Scientist: The target is a DNA repair protein from Flavobacteriaceae, possibly just one domain of it. Where does our 84-residue minibinder sit?

Colleague: Along a target strand and against the neighbouring helices. All structures and binding effects here are computed predictions, not experimental measurements.

Scientist: The target sequence is MEAKKRDSKKMYEIGIVYKRPLFDTMPVIKNSCDAHTVLSKLIDYDLVDYKEYFWVLLLTKSNRVLGFSQIGMGDSSSVIVHTKEIFQLALKTNACGLILCHNHPSGNLTSSKPDRTLTEKIKIAGRLFSIDLVDHLIITSEGFYSLADNGDILVPDNTLPF

The starting binder, our first template, is MRLLRVEILPPYEEEDGSYWVTFIETYEDDDGEEVENTLKLLYPPDVTLEEARRNYEEADEAVDRNPEVQAALARGEPVFELRN

Here is the predicted structure of the unmutated complex.
């Protein structure tokens, strides 16, 4: 029905509730290996050696998988991903958590500075939307690299973006 | 970005009867170019495809077609749902 909040001069709080169906058998992500397993079933691995693509895994607050999206397709050198697109998607799906994923056609399983910068930007911005950036995976045809597992997400938990 | 059209593909079932529905979304970006994104959503076995479609359309109305939400996103302001 109607939202409780009325003050448009403050941060927007949208009290309109829409709900996706939730159910007990939704896959649960407990670690980076779980994330890679789910992503491996959803990503077309024929593409992984071809160009850089960008994907988002959408999670409930309890890290259950709600959905999956391919948002970007680039060339071998770049993929343009806008923070607004990610958060619009997360709001539309009622996601509380995100796992980012992209591939390196070269086979290189290391994060780049642009990868880390984007990840930190989304982590910080997510606090404004109450959406947790859980991890960012880089995949190749032979494996994956988790930025979270390797300490590449350098934003303290109490950092505010403004 | 403005959503122009959506194509909904036949569902893909998991072994437990849950299923994925794929939405091929075409947006118009700020430069007027069409951009295609893919969204897959997971539904329980007791939700029909028609209900899944309606669930998606309601989410589109709540977010993509909601001017208050779109304005907040454009300004980088938090948007969150209240109520359990």
């Amino acid at each position: 029905m109607e939202a409780k909040k009325r003050d448009s001069k403050k941060m927007y709080e949208i009290g309109i509730v829409y709900k996706r169906p939730l159910f007990d058998t939704m896959p649960v992500i407990k670690n980076s290996c779980d994330a890679h397993t789910v992503l491996s079933k959803l990503i077309d691995y024929d593409l992984v050696d071809y160009k850089e693509y960008f994907w988002v895994l959408l999670l409930t607050k309890s890290n259950r998988v709600l959905g999956f999206s391919q948002i970007g397709m680039g060339d071998s050198s770049s993929v343009i991903v806008h923070t607004k697109e990610i958060f619009q998607l997360a709001l539309k799906t009622n996601a509380c958590g995100l796992i980012l994923c992209h591939n390196h056609p070269s086979g290189n399983l290391t994060s780049s500075k642009p990868d880390r910068t984007l990840t930190e930007k989304i982590k910080i911005a997510g606090r404004l939307f109450s959406i947790d950036l859980v991890d960012h995976l880089i995949i190749t045809s032979e494996g994956f690299y988790s930025l979270a597992d390797n300490g590449d997400i350098l934003v303290p938990d109490n950092t505010l973006p403004f | 970005m403005r959503l122009l059209r959506v194509e909904i593909l036949p569902p893909y079932e998991e072994e437990d009867g849950s299923y994925w529905v794929t939405f091929i979304e075409t947006y118009e970006d700020d430069d007027g170019e069409e951009v295609e994104n893919t969204l897959k959503l997971l539904y329980p076995p007791d939700v029909t495809l028609e209900e899944a479609r309606r669930n998606y359309e309601e989410a589109d109305e709540a977010v993509d077609r909601n001017p208050e939400v779109q304005a907040a996103l454009a300004r980088g302001e938090p948007v969150f749902e209240l109520r359990n």

The first round makes the substitutions L41W and V63Y. The binder's strand residue Leu41 rests on the target's Thr93, and its helical Val63 on Leu91 and Lys92. Does it attach better afterwards?

Colleague: No, it is predicted to attach far less well, with no reliable placement on the target. Large aromatics may not fit, though either one could be responsible. The template stays.

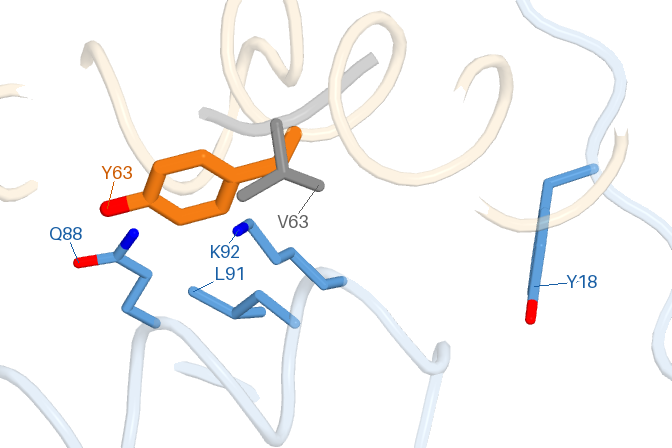
V63Y near the target's Tyr18, Gln88, Leu91 and Lys92, with the old side chain gray, the new one orange and target residues blue. The close-ups each come from a single predicted structure, whose polar contacts are dashed; a bond that most other predictions lack is treated as absent in the text.

Scientist: Leu42 pairs with the target's Leu66 backbone, hydrogen-bonds to Arg20 and lies against Phe23. Loop residue Asn84 grazes the target's Lys19. Tell me if L42H with N84F compromises binding.

Colleague: No, predicted binding is intact, and the template stays. His42 loses the Arg20 bond but retains the pairing and the Phe23 contact, which may be enough. The binder's Phe84 finds no lasting partner.

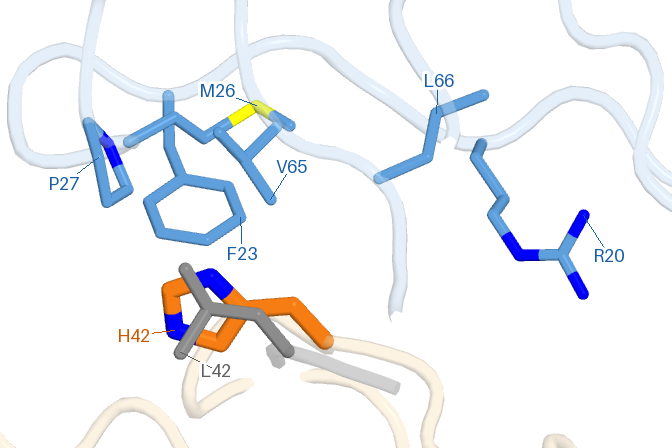
L42H with the target's Arg20, Phe23 and Leu66.

Scientist: Gly76, in the binder's second helix, only brushes the target's Leu128 and Phe129. Does G76Y reduce affinity?

Colleague: No, it raises predicted affinity and becomes the template. Tyr76 packs against the target's Ala125, Leu128 and Pro161, and hydrogen-bonds to Thr83 and the Pro161 backbone. Its ring probably covers a hydrophobic patch that glycine leaves bare.

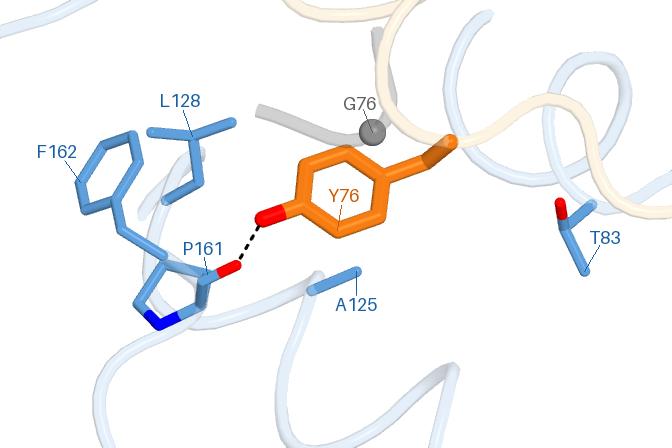
G76Y, with the old binder laid onto the new pose, beside the target's Thr83, Ala125, Leu128 and Pro161.

Scientist: In that helix, Glu68 skims the target's Met11 and Tyr12, while Leu73 sits against Lys84, Phe87, Gln88 and Phe129. After E68L and L73A, is binding more or less avid?

Colleague: Far less avid in the prediction, so neither is kept. Leu68 makes no stable contact, and Ala73 hardly reaches the target's Lys84. Losing leucine's hydrophobic packing is the likelier cause, though the effects aren't separated.

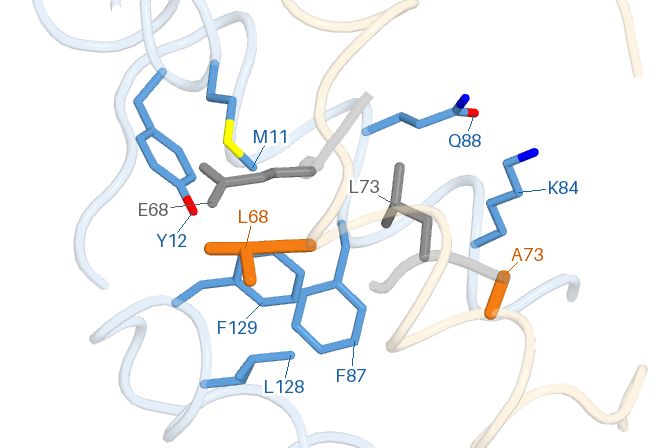
L73A and E68L with the target's Met11, Tyr12, Lys84, Phe87, Gln88 and Phe129.

Scientist: Nearby Ala72 touches the target's Tyr12 and Phe129. Quick question: does A72G improve binding?

Colleague: No, it is predicted to bind worse, so alanine stays. Gly72 has no persistent contact, and the binder's Leu73 comes off the target's Phe129. The methyl group probably supplies useful packing, and glycine may also loosen the helix.

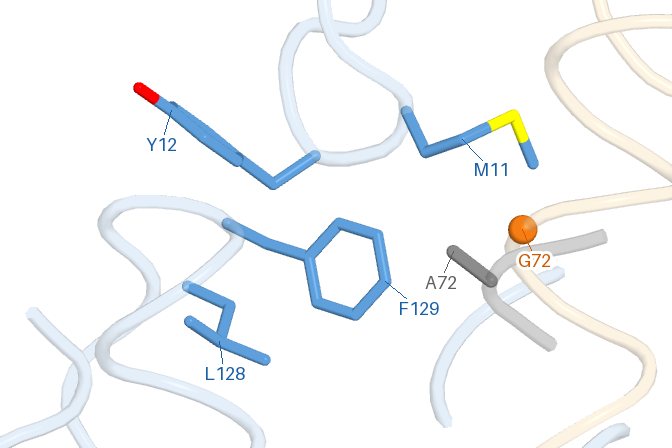
A72G with the target's Tyr12 and Phe129.

Scientist: Helical Gln70 lightly touches the target's Lys84 and Gln88, and Val79, in the binder's last strand, rests on His82. Does the binder attach better after Q70T and V79A?

Colleague: No, less well by prediction, and both are dropped. Thr70 loses steady contact. Ala79 still meets the target's His82, but the binder's Pro78 loses a hydrogen bond to Thr83. Alanine may support the strand less well than branched valine, though Thr70 could contribute.

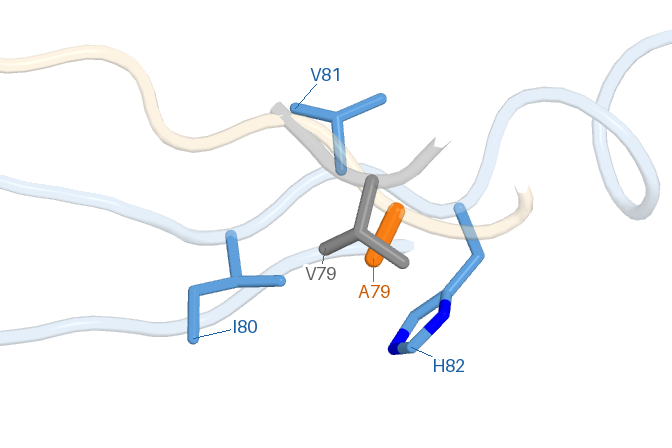
V79A with the target's Ile80, Val81 and His82.

Scientist: Strand residue Lys40 and loop residue Pro78 make backbone hydrogen bonds with the target's Phe68 and Thr83, respectively. Tell me if K40M with P78F compromises binding.

Colleague: It doesn't; predicted binding strengthens, and this is the new template. The backbone bonds survive, while Met40 adds packing on the target's Phe68 and Phe78 on Lys121. Methionine suits an aromatic neighbour, and a ring can lie along lysine's hydrocarbon stem, so either may help.

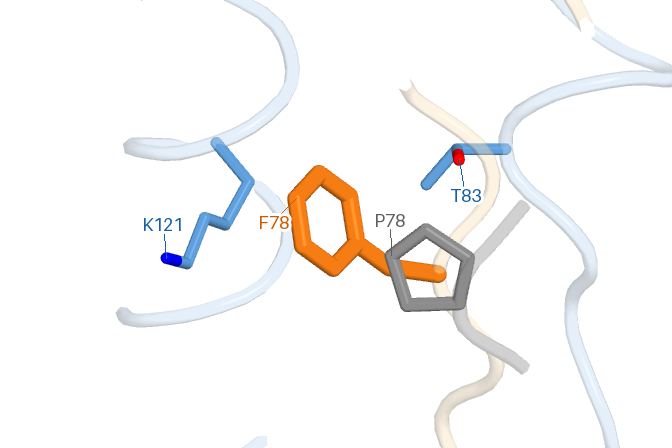
P78F with the target's Thr83 and Lys121.

Scientist: Val69, in the second helix, is just within reach of the target's Leu91. Does V69Y reduce affinity?

Colleague: No, predicted affinity is about as it was, and valine stays. Tyr69 settles on nothing, so this position seems peripheral.

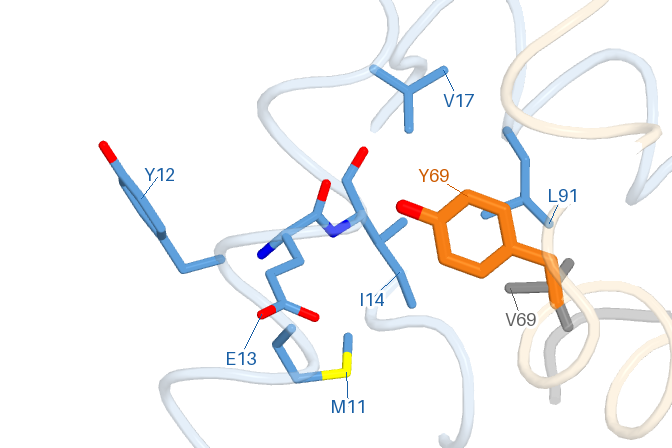
V69Y with the target's Tyr12, Ile14 and Leu91.

Scientist: In the first helix, Ala59 touches the target's Lys92, and Val63 touches Leu91 and Lys92. After A59L and V63I, is binding more or less avid?

Colleague: Less avid, the prediction suggests, so the template stands. Leu59 adds the target's Tyr18 and Thr93, and Ile63 keeps valine's partners, but the binder's Leu73 loses Phe129. The added bulk may nudge the binder out of position, though the contacts don't settle it.

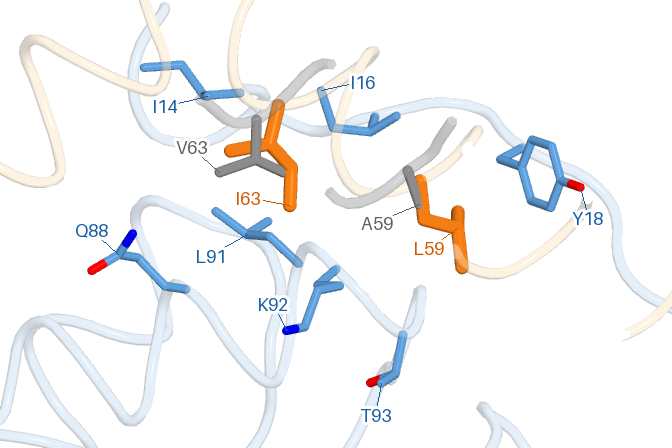
V63I and A59L with the target's Tyr18, Leu91, Lys92 and Thr93.

Scientist: Leu42 meets the target's Phe23 and Leu66. Loop residue Glu77 packs against the target's His82 and Lys84 and hydrogen-bonds to both. Do L42F and E77I improve binding?

Colleague: No, predicted binding is far worse, and neither is retained. Phe42 keeps the backbone pairing but trades the target's Phe23 for Met26. Ile77 only packs on Lys84, its side chain unable to hydrogen-bond. The binder's Ser18, Trp20 and Leu39 also lose contacts. Either a shifted sheet or the missing polar bonds could explain it.

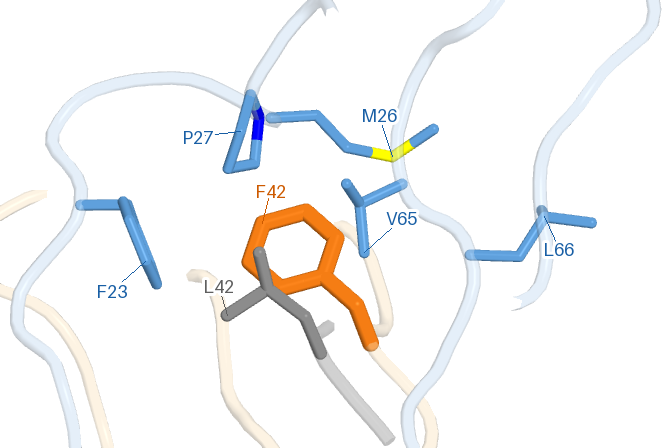
L42F with the target's Phe23, Met26 and Leu66.

Scientist: Strand residue Tyr27 now just grazes the target's Lys92, with which helical Asp60 forms a salt bridge. Does the binder attach better after Y27W and D60Q?

Colleague: Yes, it is predicted to attach better, and both enter the template. Trp27 lightly touches the target's Gln88 and Lys92, and Gln60 replaces the salt bridge with a hydrogen bond. These contacts don't readily explain the gain, and neither substitution can take sole credit.

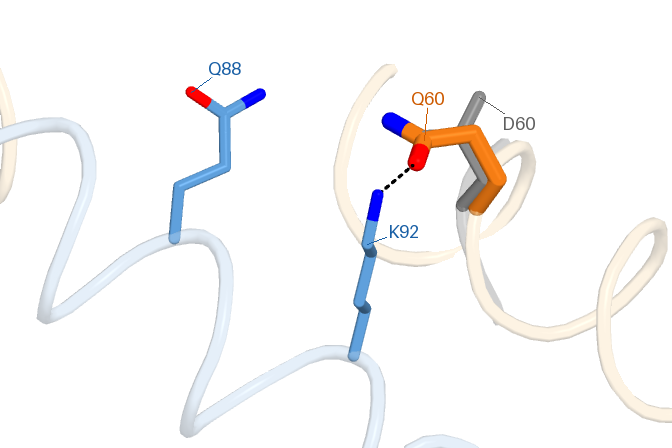
D60Q with the target's Gln88 and Lys92.

Scientist: Glu68 brushes the target's Met11. Tyr76 packs on Ala125 and Leu128, with a backbone bond to Thr83. Tell me if E68I with Y76L compromises binding.

Colleague: No, computed binding holds about level, and the template stays. Ile68 has no regular partner. Leu76 packs against the target's Phe87, Ala125 and Phe129 and bonds to the Lys84 backbone. This patch seems to want hydrophobic bulk, not necessarily tyrosine.

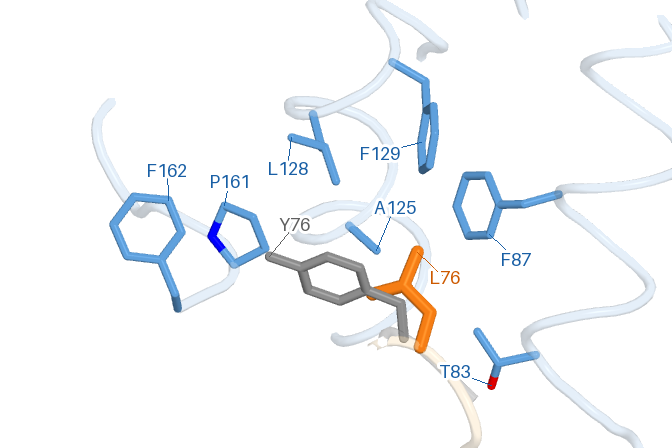
Y76L with the target's Thr83, Phe87, Ala125, Leu128 and Phe129.

Scientist: Strand residue Tyr43 makes glancing contact with the target's Phe23. Does Y43H reduce affinity?

Colleague: No, predicted affinity is essentially unchanged, so tyrosine stays. His43 only skims the target's Tyr18 and Phe23, suggesting that neither ring contributes much to the interface.

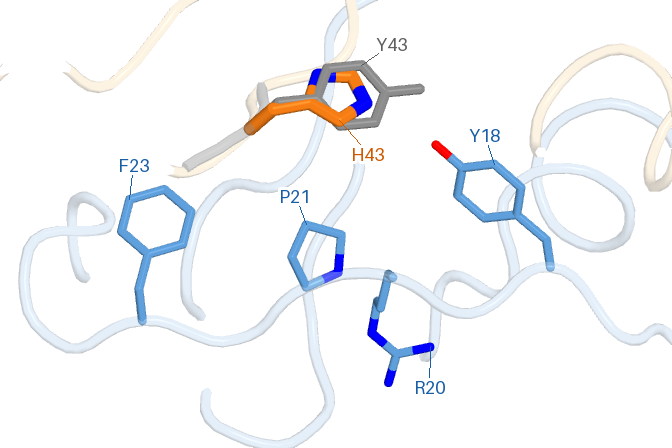
Y43H with the target's Tyr18 and Phe23.

Scientist: Leu41 rests on the target's Thr93, and loop residue Pro44 on Phe23. After L41A and P44L, is binding more or less avid?

Colleague: Much less avid, as modelled, so both are discarded. Ala41 loses the target's Thr93, Leu44 only brushes Lys19 through Pro21, and the binder's Ser18 and Leu42 also leave Phe23. Alanine may leave a gap, or the loop may need proline's rigidity.

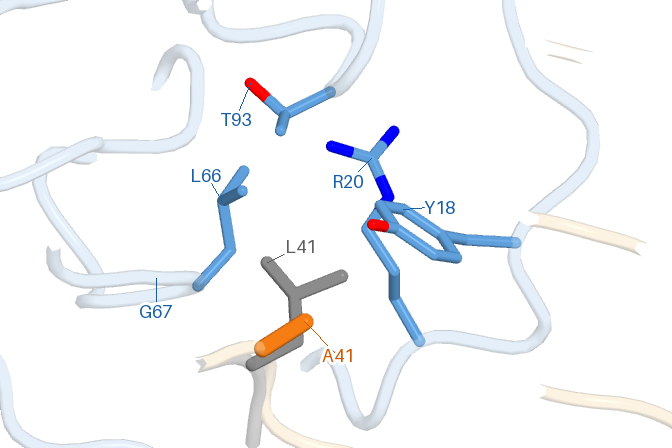
L41A with the target's Tyr18, Leu66, Gly67 and Thr93.

Scientist: Loop residue Asp16 packs against and hydrogen-bonds to the target's Thr25, while Trp27 grazes Gln88 and Lys92. Do D16L and W27Q improve binding?

Colleague: No, predicted binding falls, and the template stands. Leu16 keeps the packing without the hydrogen bond, and Gln27 scarcely reaches the target's Glu85. The binder's Ser18, Leu42 and Pro44 slide from Phe23 toward Arg20 and Pro21. Asp16 may anchor that edge, though losing tryptophan could matter too.

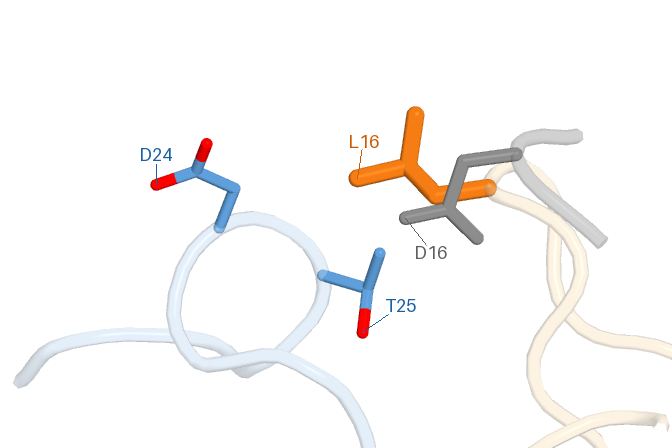
D16L with the target's Asp24 and Thr25.

Scientist: Leu73 lies against the target's Lys84, Phe87 and Gln88, and Val79 against His82. Does the binder attach better after L73R and V79S?

Colleague: No, it is predicted to attach far less well, and neither is kept. Arg73 hydrogen-bonds to the target's Gln88 but loses leucine's packing and brings positive charge close to Lys84. Ser79 hardly touches Val81 and His82. Charge repulsion and lost hydrophobic contact may both contribute.

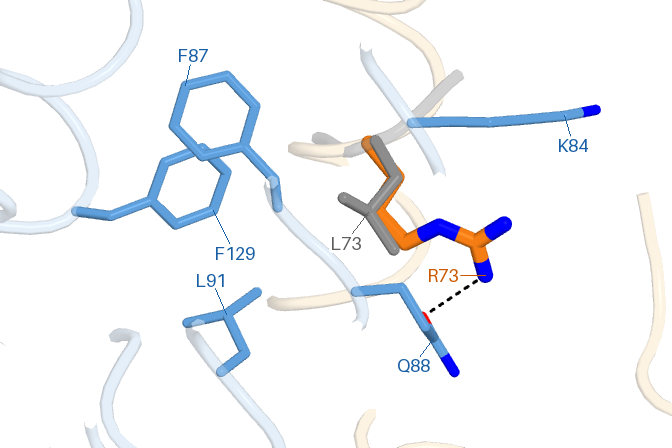
L73R with the target's Lys84, Phe87 and Gln88.

Scientist: Which design comes out best overall?

Colleague: The one carrying Y27W, K40M, D60Q, G76Y and P78F. It is predicted to bind far better than the start, with a confidently modelled interface.

Its sequence is MRLLRVEILPPYEEEDGSYWVTFIETWEDDDGEEVENTLMLLYPPDVTLEEARRNYEEAQEAVDRNPEVQAALARYEFVFELRN

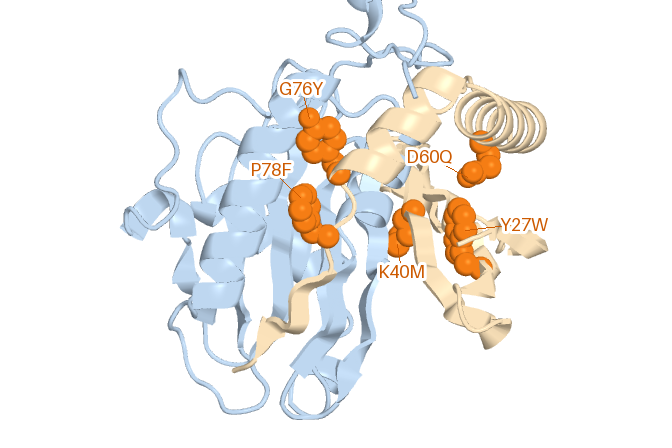
The final complex, with the target pale blue, the binder pale orange and side chains that differ from the start as orange spheres.

Scientist: What does this target want from a binder?

Colleague: The predictions favor backbone pairing along two stretches. Binder residues 38, 40 and 42 pair with the target's Gln70, Phe68 and Leu66. Binder residues 78, 80, 82 and 84 pair with the target's Thr83, Val81, Val79 and Ser77, with Phe80 and Leu82 adding hydrophobic packing.

On the binder, they favor a bulky hydrophobic residue at 76, alanine over glycine at 72, leucine at 41 and 73, and valine at 79. Met40 and Phe78 are favored together, as are Trp27 and Gln60. Asp16, Glu25 and Gln60 supply polar partners for the target's Thr25 and Lys92, while binder positions 43, 68 and 69 look tolerant.

The cautions come mostly from paired substitutions, so they are tentative. The predictions disfavor enlarging binder residues 59 and 63, making 41 much larger or smaller, replacing Glu77 with a hydrophobic residue, placing positive charge beside the target's Lys84, and pulling the binder off the target's Phe23.